The binder, a nanobody, covered a stretch of β-strands and neighbouring loops on a YdhG-like domain-containing protein from Bacilli. This surface mixed hydrophobic side chains, including two loop tryptophans, with serines and several charged residues. Every structure and outcome described here was predicted, and none rests on a binding measurement.

Target sequence: MDVLETYLTSIEDPVKQEKLRALFAAITKKFPDLVPVIKWNQPMFTAHETFIIGFSVSKPHFSVSPETKCLEQFADAIEKAGYSHTDNIFRIKWTEPIDQALIEDMIAFNLKDKAEMTRFWR

Starting nanobody: EVQLVESGGGVVQPGRSLRLSCAASGFTLSKHYMHWVRQAPGKGLEWIGNILDDGDTNYNPSLKSLVTISRDDSTNTLYLQMNSLRAEDTAIYYCARFDLRSFDLAYWGKGTLVTVSS

In silico complex, binder last:
Amino acid sequence: MDVLETYLTSIEDPVKQEKLRALFAAITKKFPDLVPVIKWNQPMFTAHETFIIGFSVSKPHFSVSPETKCLEQFADAIEKAGYSHTDNIFRIKWTEPIDQALIEDMIAFNLKDKAEMTRFWR
Amino acid sequence: EVQLVESGGGVVQPGRSLRLSCAASGFTLSKHYMHWVRQAPGKGLEWIGNILDDGDTNYNPSLKSLVTISRDDSTNTLYLQMNSLRAEDTAIYYCARFDLRSFDLAYWGKGTLVTVSS
């Protein structure tokens, strides 16, 4: 949480900051072996030196980057949650509820799918 | 083909201002996260800031009062405005495009040298 806390305190809007703090805390609690990394002002969680999930913040939303394979696996769930998406990310508006269970399921999928991986990316 | 070309560097006196340009081709600049990074002689890469696809900007806290990032969508050009330049701002300045597939800065320009010297 230390590196994540430095990132979170840089978010000036306290509502956005608290929403992400709650999400990152939930991720850390459920997946205590994930290693958080901030690179180029972009937070990510890694496992055994592989990328698991990343996040980007903007004014209307934040973006979630779970890699293309994971995004395809969960495409129906993303659509049912009402989130817009591309080939590589989906977006959660700050005015929308965060489907925490969906994000946790994506993390679990990536941890299992990449369990024997030795590369950072798929 | 993605290309980024920085320009506007040169020798400048301390206390002056300078605007660097980054001409982008092969992609629409406003659909991507764009970053400025610098490297001073003998030092590592230092992140300056970014501009996101929605126009929101973020800055290295140590530089926040000294720099402004903007873009002109009609010319597909990214800008870095630097004020109150100091000798420690001497560096090669790069623009770079964030790549969501690698979650990293994957496309870099060749850089433009700024030398702050009296």

Numbering is sequential along each chain and follows no antibody scheme. Initially, binder H35, V37, L45, W47, L105 and W108 surrounded target W40, CDR3 reached across the strands, and CDR2 lay beside target S58 and K59. All mutations were in the binder.

## Variant 1: F103→R

F103 in CDR3, which nestled among target Q42, M44, F51, G54, S65 and W121, became arginine. The variant came out behind the starting design in the prediction. It could not be placed reliably, possibly because a charged group suited this partly hydrophobic pocket poorly.

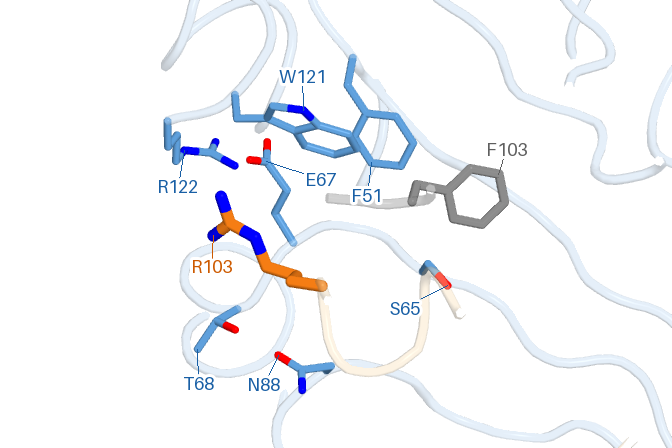
F103→R laid onto the earlier pose, with the old side chain gray, the new one orange and target residues, including F51, S65 and W121, blue. Throughout, dashed lines are the polar contacts of just the one model drawn; a bond that most other predictions lack is treated as absent in the text.

## Variant 2: F103→L

Leucine replaced the same phenylalanine beside target M44 and F51. The modelled interface deteriorated, and the binding geometry was uncertain. Hydrophobicity alone seemed insufficient, suggesting that the pocket favored the ring's size and flat shape.

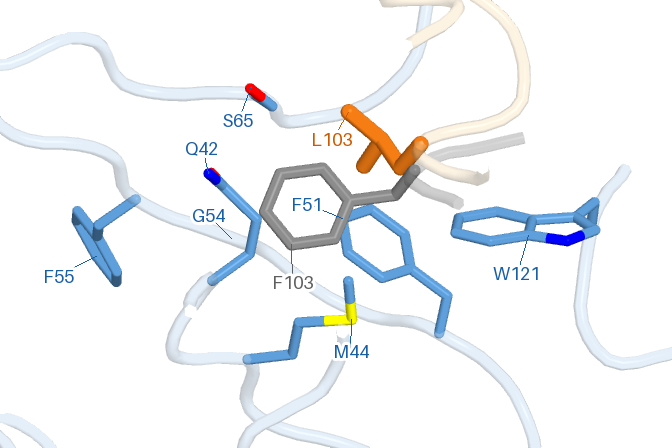
F103→L with target Q42, M44, F51 and W121.

## Variant 3: D54→T

In CDR2, D54 hydrogen-bonded to target S58 and the backbone of K59. With threonine there, the prediction was essentially unchanged, and the mutation was not kept. T54 only grazed target S58 and H61, so the original hydrogen bonds probably offered little net benefit.

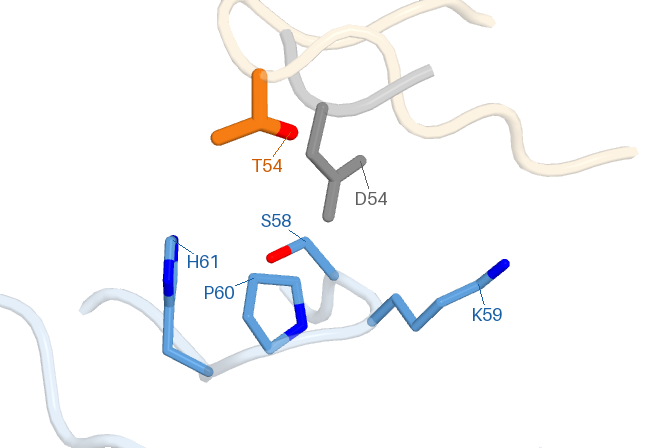
D54→T beside target S58, K59, P60 and H61.

## Variant 4: L52→N and F98→H

L52 in CDR2, resting against target S58, became asparagine, while F98 in CDR3, against target Q42, became histidine. The pair came out far behind in the prediction. No dependable arrangement emerged; both nonpolar side chains had turned polar, and this variant alone could not separate their effects.

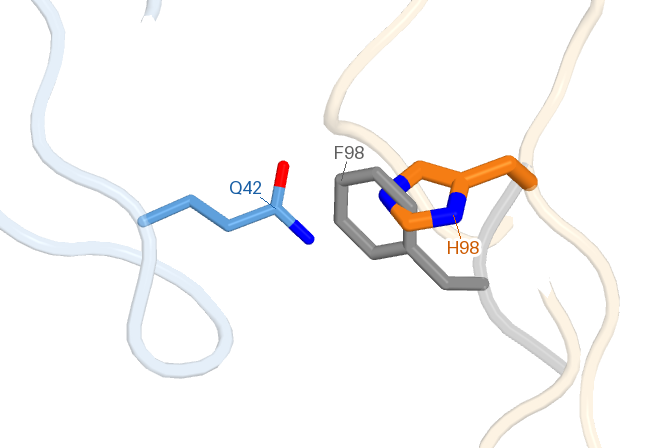
F98→H from the paired mutations, with target Q42.

## Variant 5: S102→P

Proline replaced S102 in CDR3, which lay against target W121 and hydrogen-bonded to it through the binder backbone. The modelled interface deteriorated sharply, leaving no trustworthy contacts to inspect. Proline restricts backbone angles and may have distorted the loop immediately before binder F103.

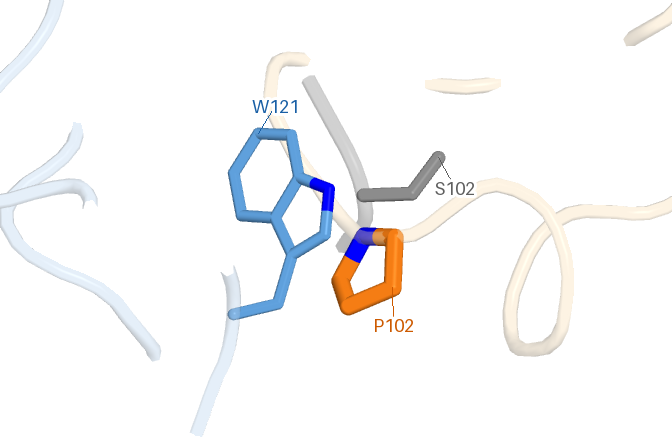
S102→P next to target W121.

## Variant 6: F98→H

This time F98, the neighbour of target Q42, became histidine alone. The variant fell behind in the prediction and had no reliable placement. A smaller, more polar ring apparently served less well here. The larger setback in variant 4 suggested that L52→N had added a cost in that pairing.

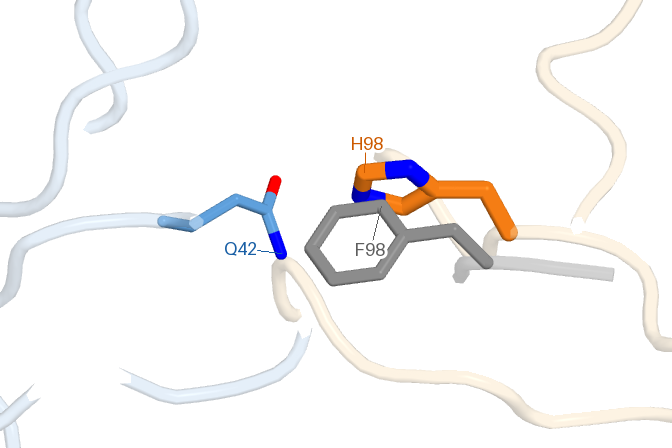
The single mutation F98→H with target Q42.

## Variant 7: F103→S

Serine took the place of F103 in the pocket around target M44, F51 and G54. A large deterioration of the modelled interface followed. The binder's position was uncertain, but so small a side chain would probably have left most of the pocket empty.

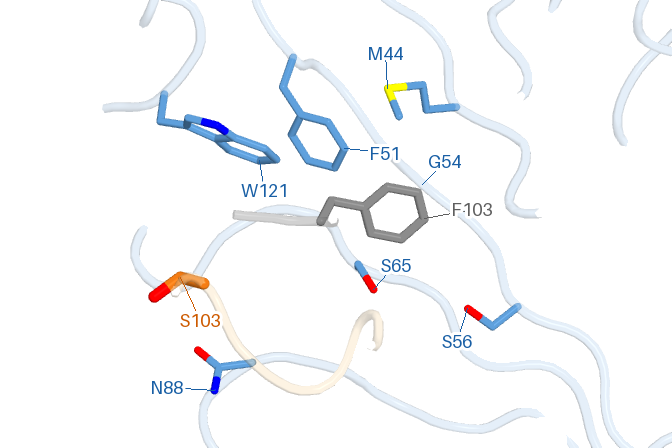
F103→S laid onto the earlier pose, with target M44, F51, G54 and S65.

## Variant 8: D53→E and D56→A

Two CDR2 aspartates changed: D53, salt-bridged to target R91, became glutamate, and D56, against target K59, became alanine. The prediction stayed about level, and neither mutation was carried forward.

E53 merely brushed target S58, and A56 had no lasting partner. Binder L52 and D54 lost contacts with target S58, and binder K64 lost its salt bridge to target E12. Meanwhile, binder Y33 gained contact with target Q42 and a hydrogen bond to the V57 backbone, which may have offset the losses.

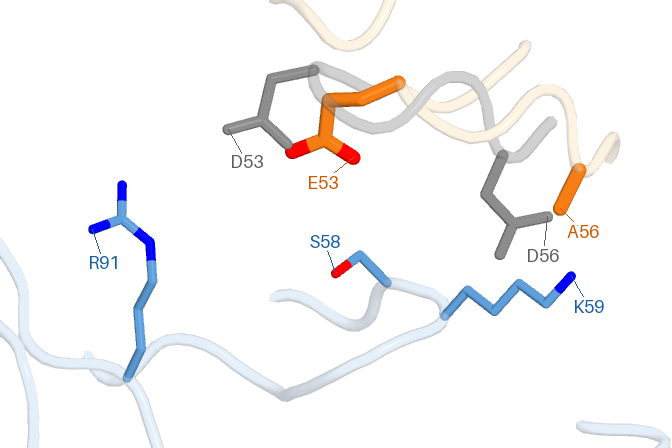
D53→E and D56→A with target S58, K59 and R91.

## Variant 9: Y33→N and F103→D

Y33 in CDR1, touching target S56, became asparagine, and F103, beside target M44 and F51, became aspartate. This combination landed far behind in the prediction, without a well-defined binding mode. Burying a carboxylate would plausibly be costly, consistent with the other F103 variants, although the share due to Y33→N remained unknown.

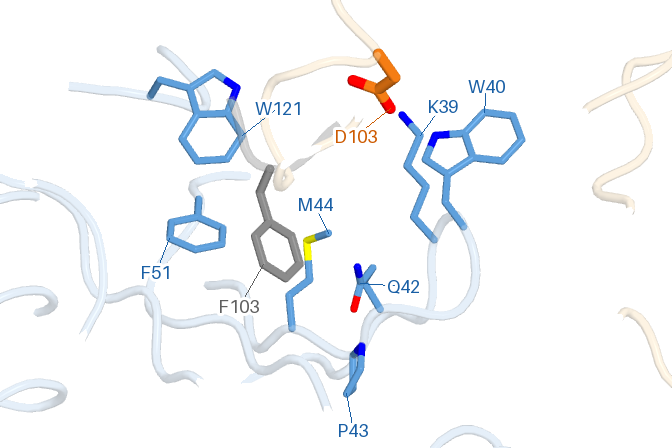
F103→D laid onto the earlier pose, with target K39, Q42, M44 and F51.

## Variant 10: N58→D and S102→E

Binder N58 in CDR2, which lightly touched target N41, became aspartate, and S102, the partner of target W121, became glutamate. The modelled interface deteriorated. With no reliable geometry, contacts could not show whether one added negative charge or both were responsible.

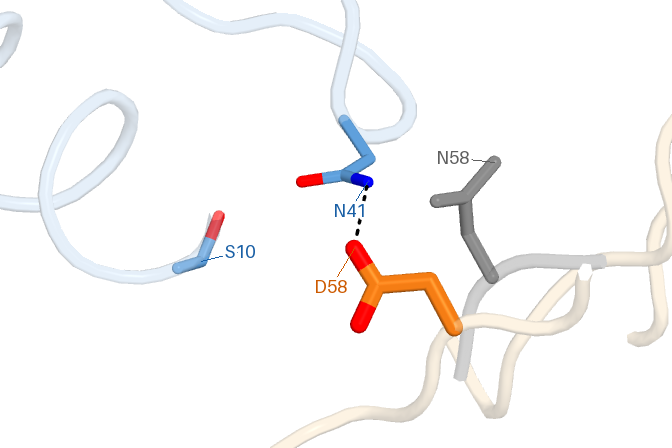
Binder N58→D with target S10 and N41.

## Variant 11: S102→E

Glutamate alone replaced S102 beside target W121. The variant finished roughly even with the starting design in the prediction and was not kept. E102 made only faint contact with W121, so serine's interactions seemed dispensable. That pointed to backbone restriction in variant 5, and to N58→D or the combination in variant 10.

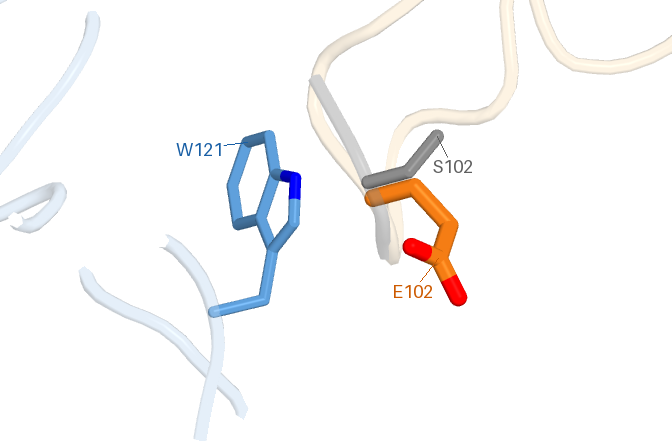
S102→E beside target W121.

## Variant 12: L100→I and L105→D

In CDR3, L100 contacted target N88 and I89, and L105 leaned on target W40; they became isoleucine and aspartate, respectively. The modelled interface deteriorated greatly, and the binder could not be positioned with confidence. A charge in the largely hydrophobic cradle around W40 was a plausible cause, but isoleucine's different branching could also have mattered.

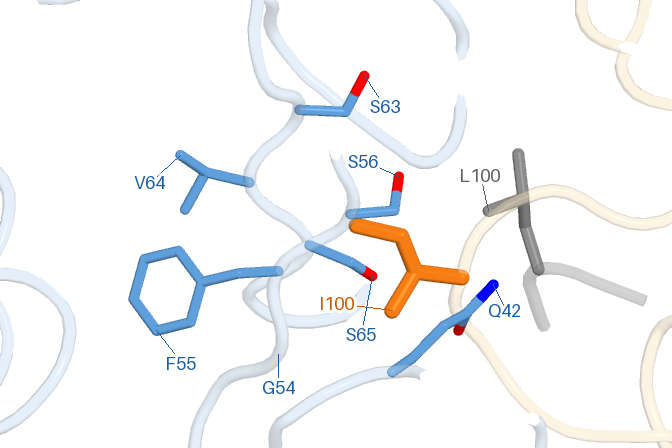
L100→I with target Q42, S56, S63 and S65.

## Variant 13: L100→F

Phenylalanine replaced L100 next to target N88 and I89. The variant came out ahead in the prediction and became the best design so far. F100 lay against target I89, where its broad ring probably covered the hydrophobic side chain more effectively.

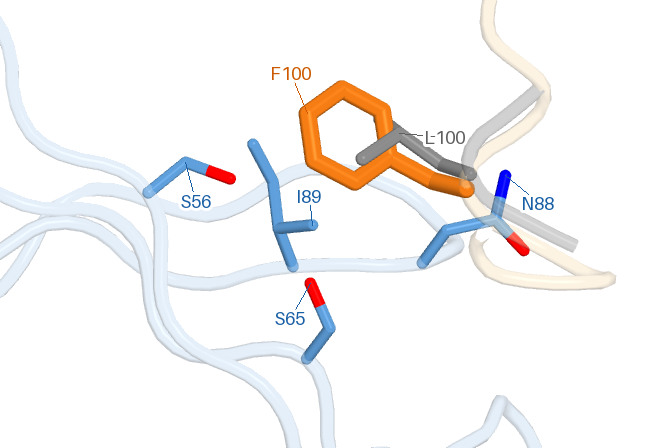
L100→F with target S56, S65, N88 and I89.

## Variant 14: Y33→W and L52→E

With F100 retained, Y33, against target S56, became tryptophan, and L52, against target S58, became glutamate. The modelled interface improved, and both mutations were carried forward.

W33 touched target S56, S63 and I89, while E52 formed a salt bridge with target R91. Binder D56 gained a hydrogen bond to target S58 and contact with P60, and binder N58 also met target S58. Binder F103 lost contact with target F55 and W121. The larger ring, the charge pair or both could have explained the gain.

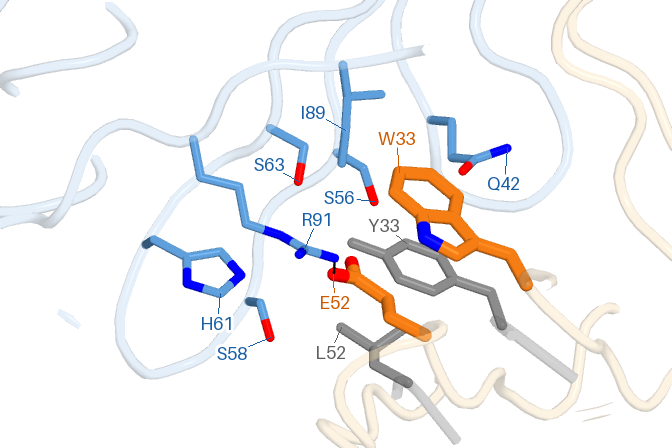
Y33→W and L52→E with target S56, S58, S63, I89 and R91.

## Variant 15: E52→T

The new E52, paired with target R91, was changed to threonine. This variant moved ahead in the prediction, becoming the best design so far.

T52 sat against target S58, and binder W33 exchanged its contact with target S63 for Q42, V57 and S58. The salt bridges from binder positions 52 and 53 to target R91 disappeared, as did the hydrogen bond from binder D56 to target S58. A compact neighbour may have let W33 settle along the strand, outweighing those polar interactions.

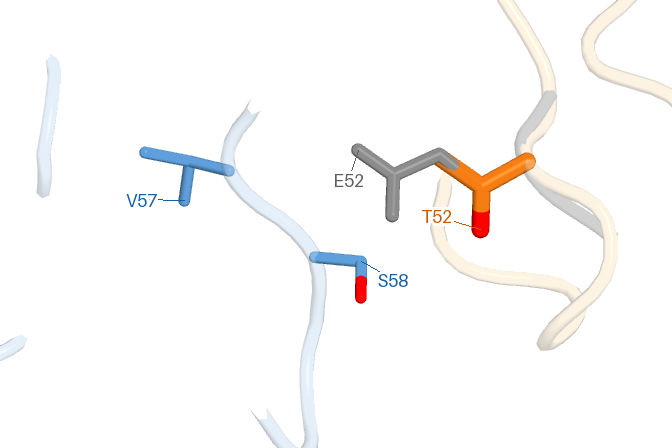
E52→T with target V57 and S58, the old binder laid onto the new pose.

## Variant 16: W33→T

Threonine replaced W33, which spanned target Q42, S56, V57 and S58. In the prediction, the variant came out far behind the best design so far. T33 held no persistent target contact, and binder R101 lost its contact with target N88. The short side chain probably could not reach the strand, and W33 stayed.

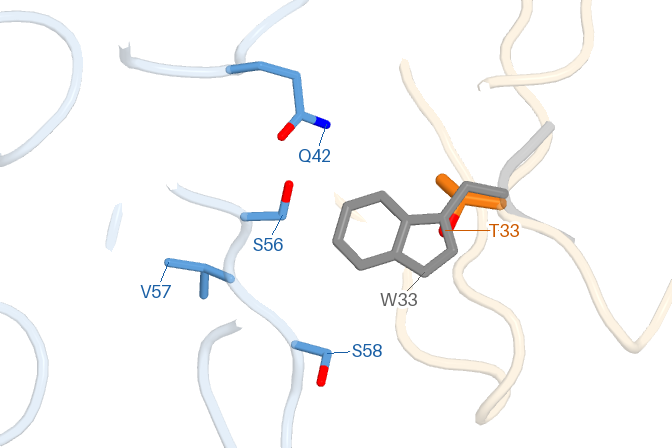
W33→T with target Q42, S56, V57 and S58.

## Variant 17: R101→Y

R101 in CDR3, lying against target N88, became tyrosine. The modelled interface deteriorated, so arginine was retained. Y101 only skimmed target T68, N88 and W121, perhaps because a rigid ring followed this surface less well than a flexible chain.

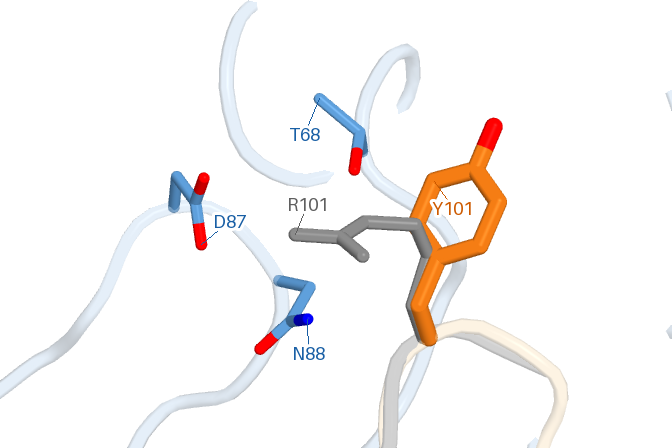
R101→Y with target T68, D87 and N88.

## The resulting design and the target's preferences

Variant 15 was the best overall, carrying Y33→W, L52→T and L100→F. It came out far ahead of the starting design in the prediction, with a confidently modelled interface.

Final nanobody: EVQLVESGGGVVQPGRSLRLSCAASGFTLSKHWMHWVRQAPGKGLEWIGNITDDGDTNYNPSLKSLVTISRDDSTNTLYLQMNSLRAEDTAIYYCARFDFRSFDLAYWGKGTLVTVSS

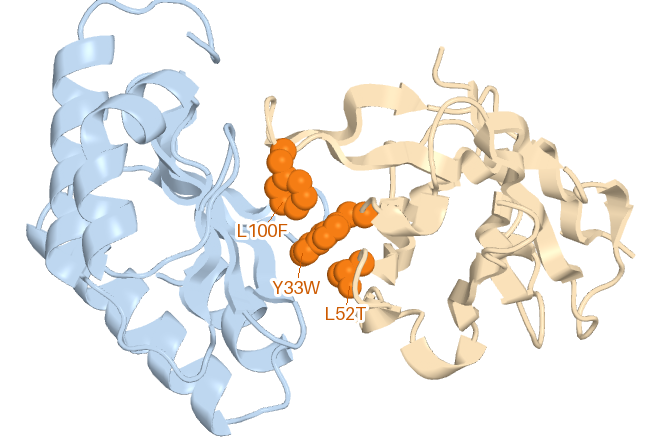
The final complex, with the target pale blue, the binder pale orange and side chains that differ from the start as orange spheres.

The predictions favored aromatic side chains over the target's strands and nearby loop. Binder F103 occupied the pocket around target M44 and F51, and every replacement tried fell behind. Binder F98 met target Q42, F100 covered target S56 and I89, and W33 stretched along target S56 to S58. Target W40 remained cradled by binder H35, V37, L45, W47, L105 and W108, while binder D104 hydrogen-bonded to it and paired with target K39, although this region was scarcely tested.

Around that core, the predictions favored threonine over glutamate at binder position 52 and arginine over tyrosine at 101, while several CDR2 hydrogen bonds and salt bridges appeared expendable. They disfavored smaller or charged residues at 103, histidine at 98, a short side chain at 33 and proline at 102. Aspartate at 58 or 105 was also suspect, though each was tried only alongside another mutation.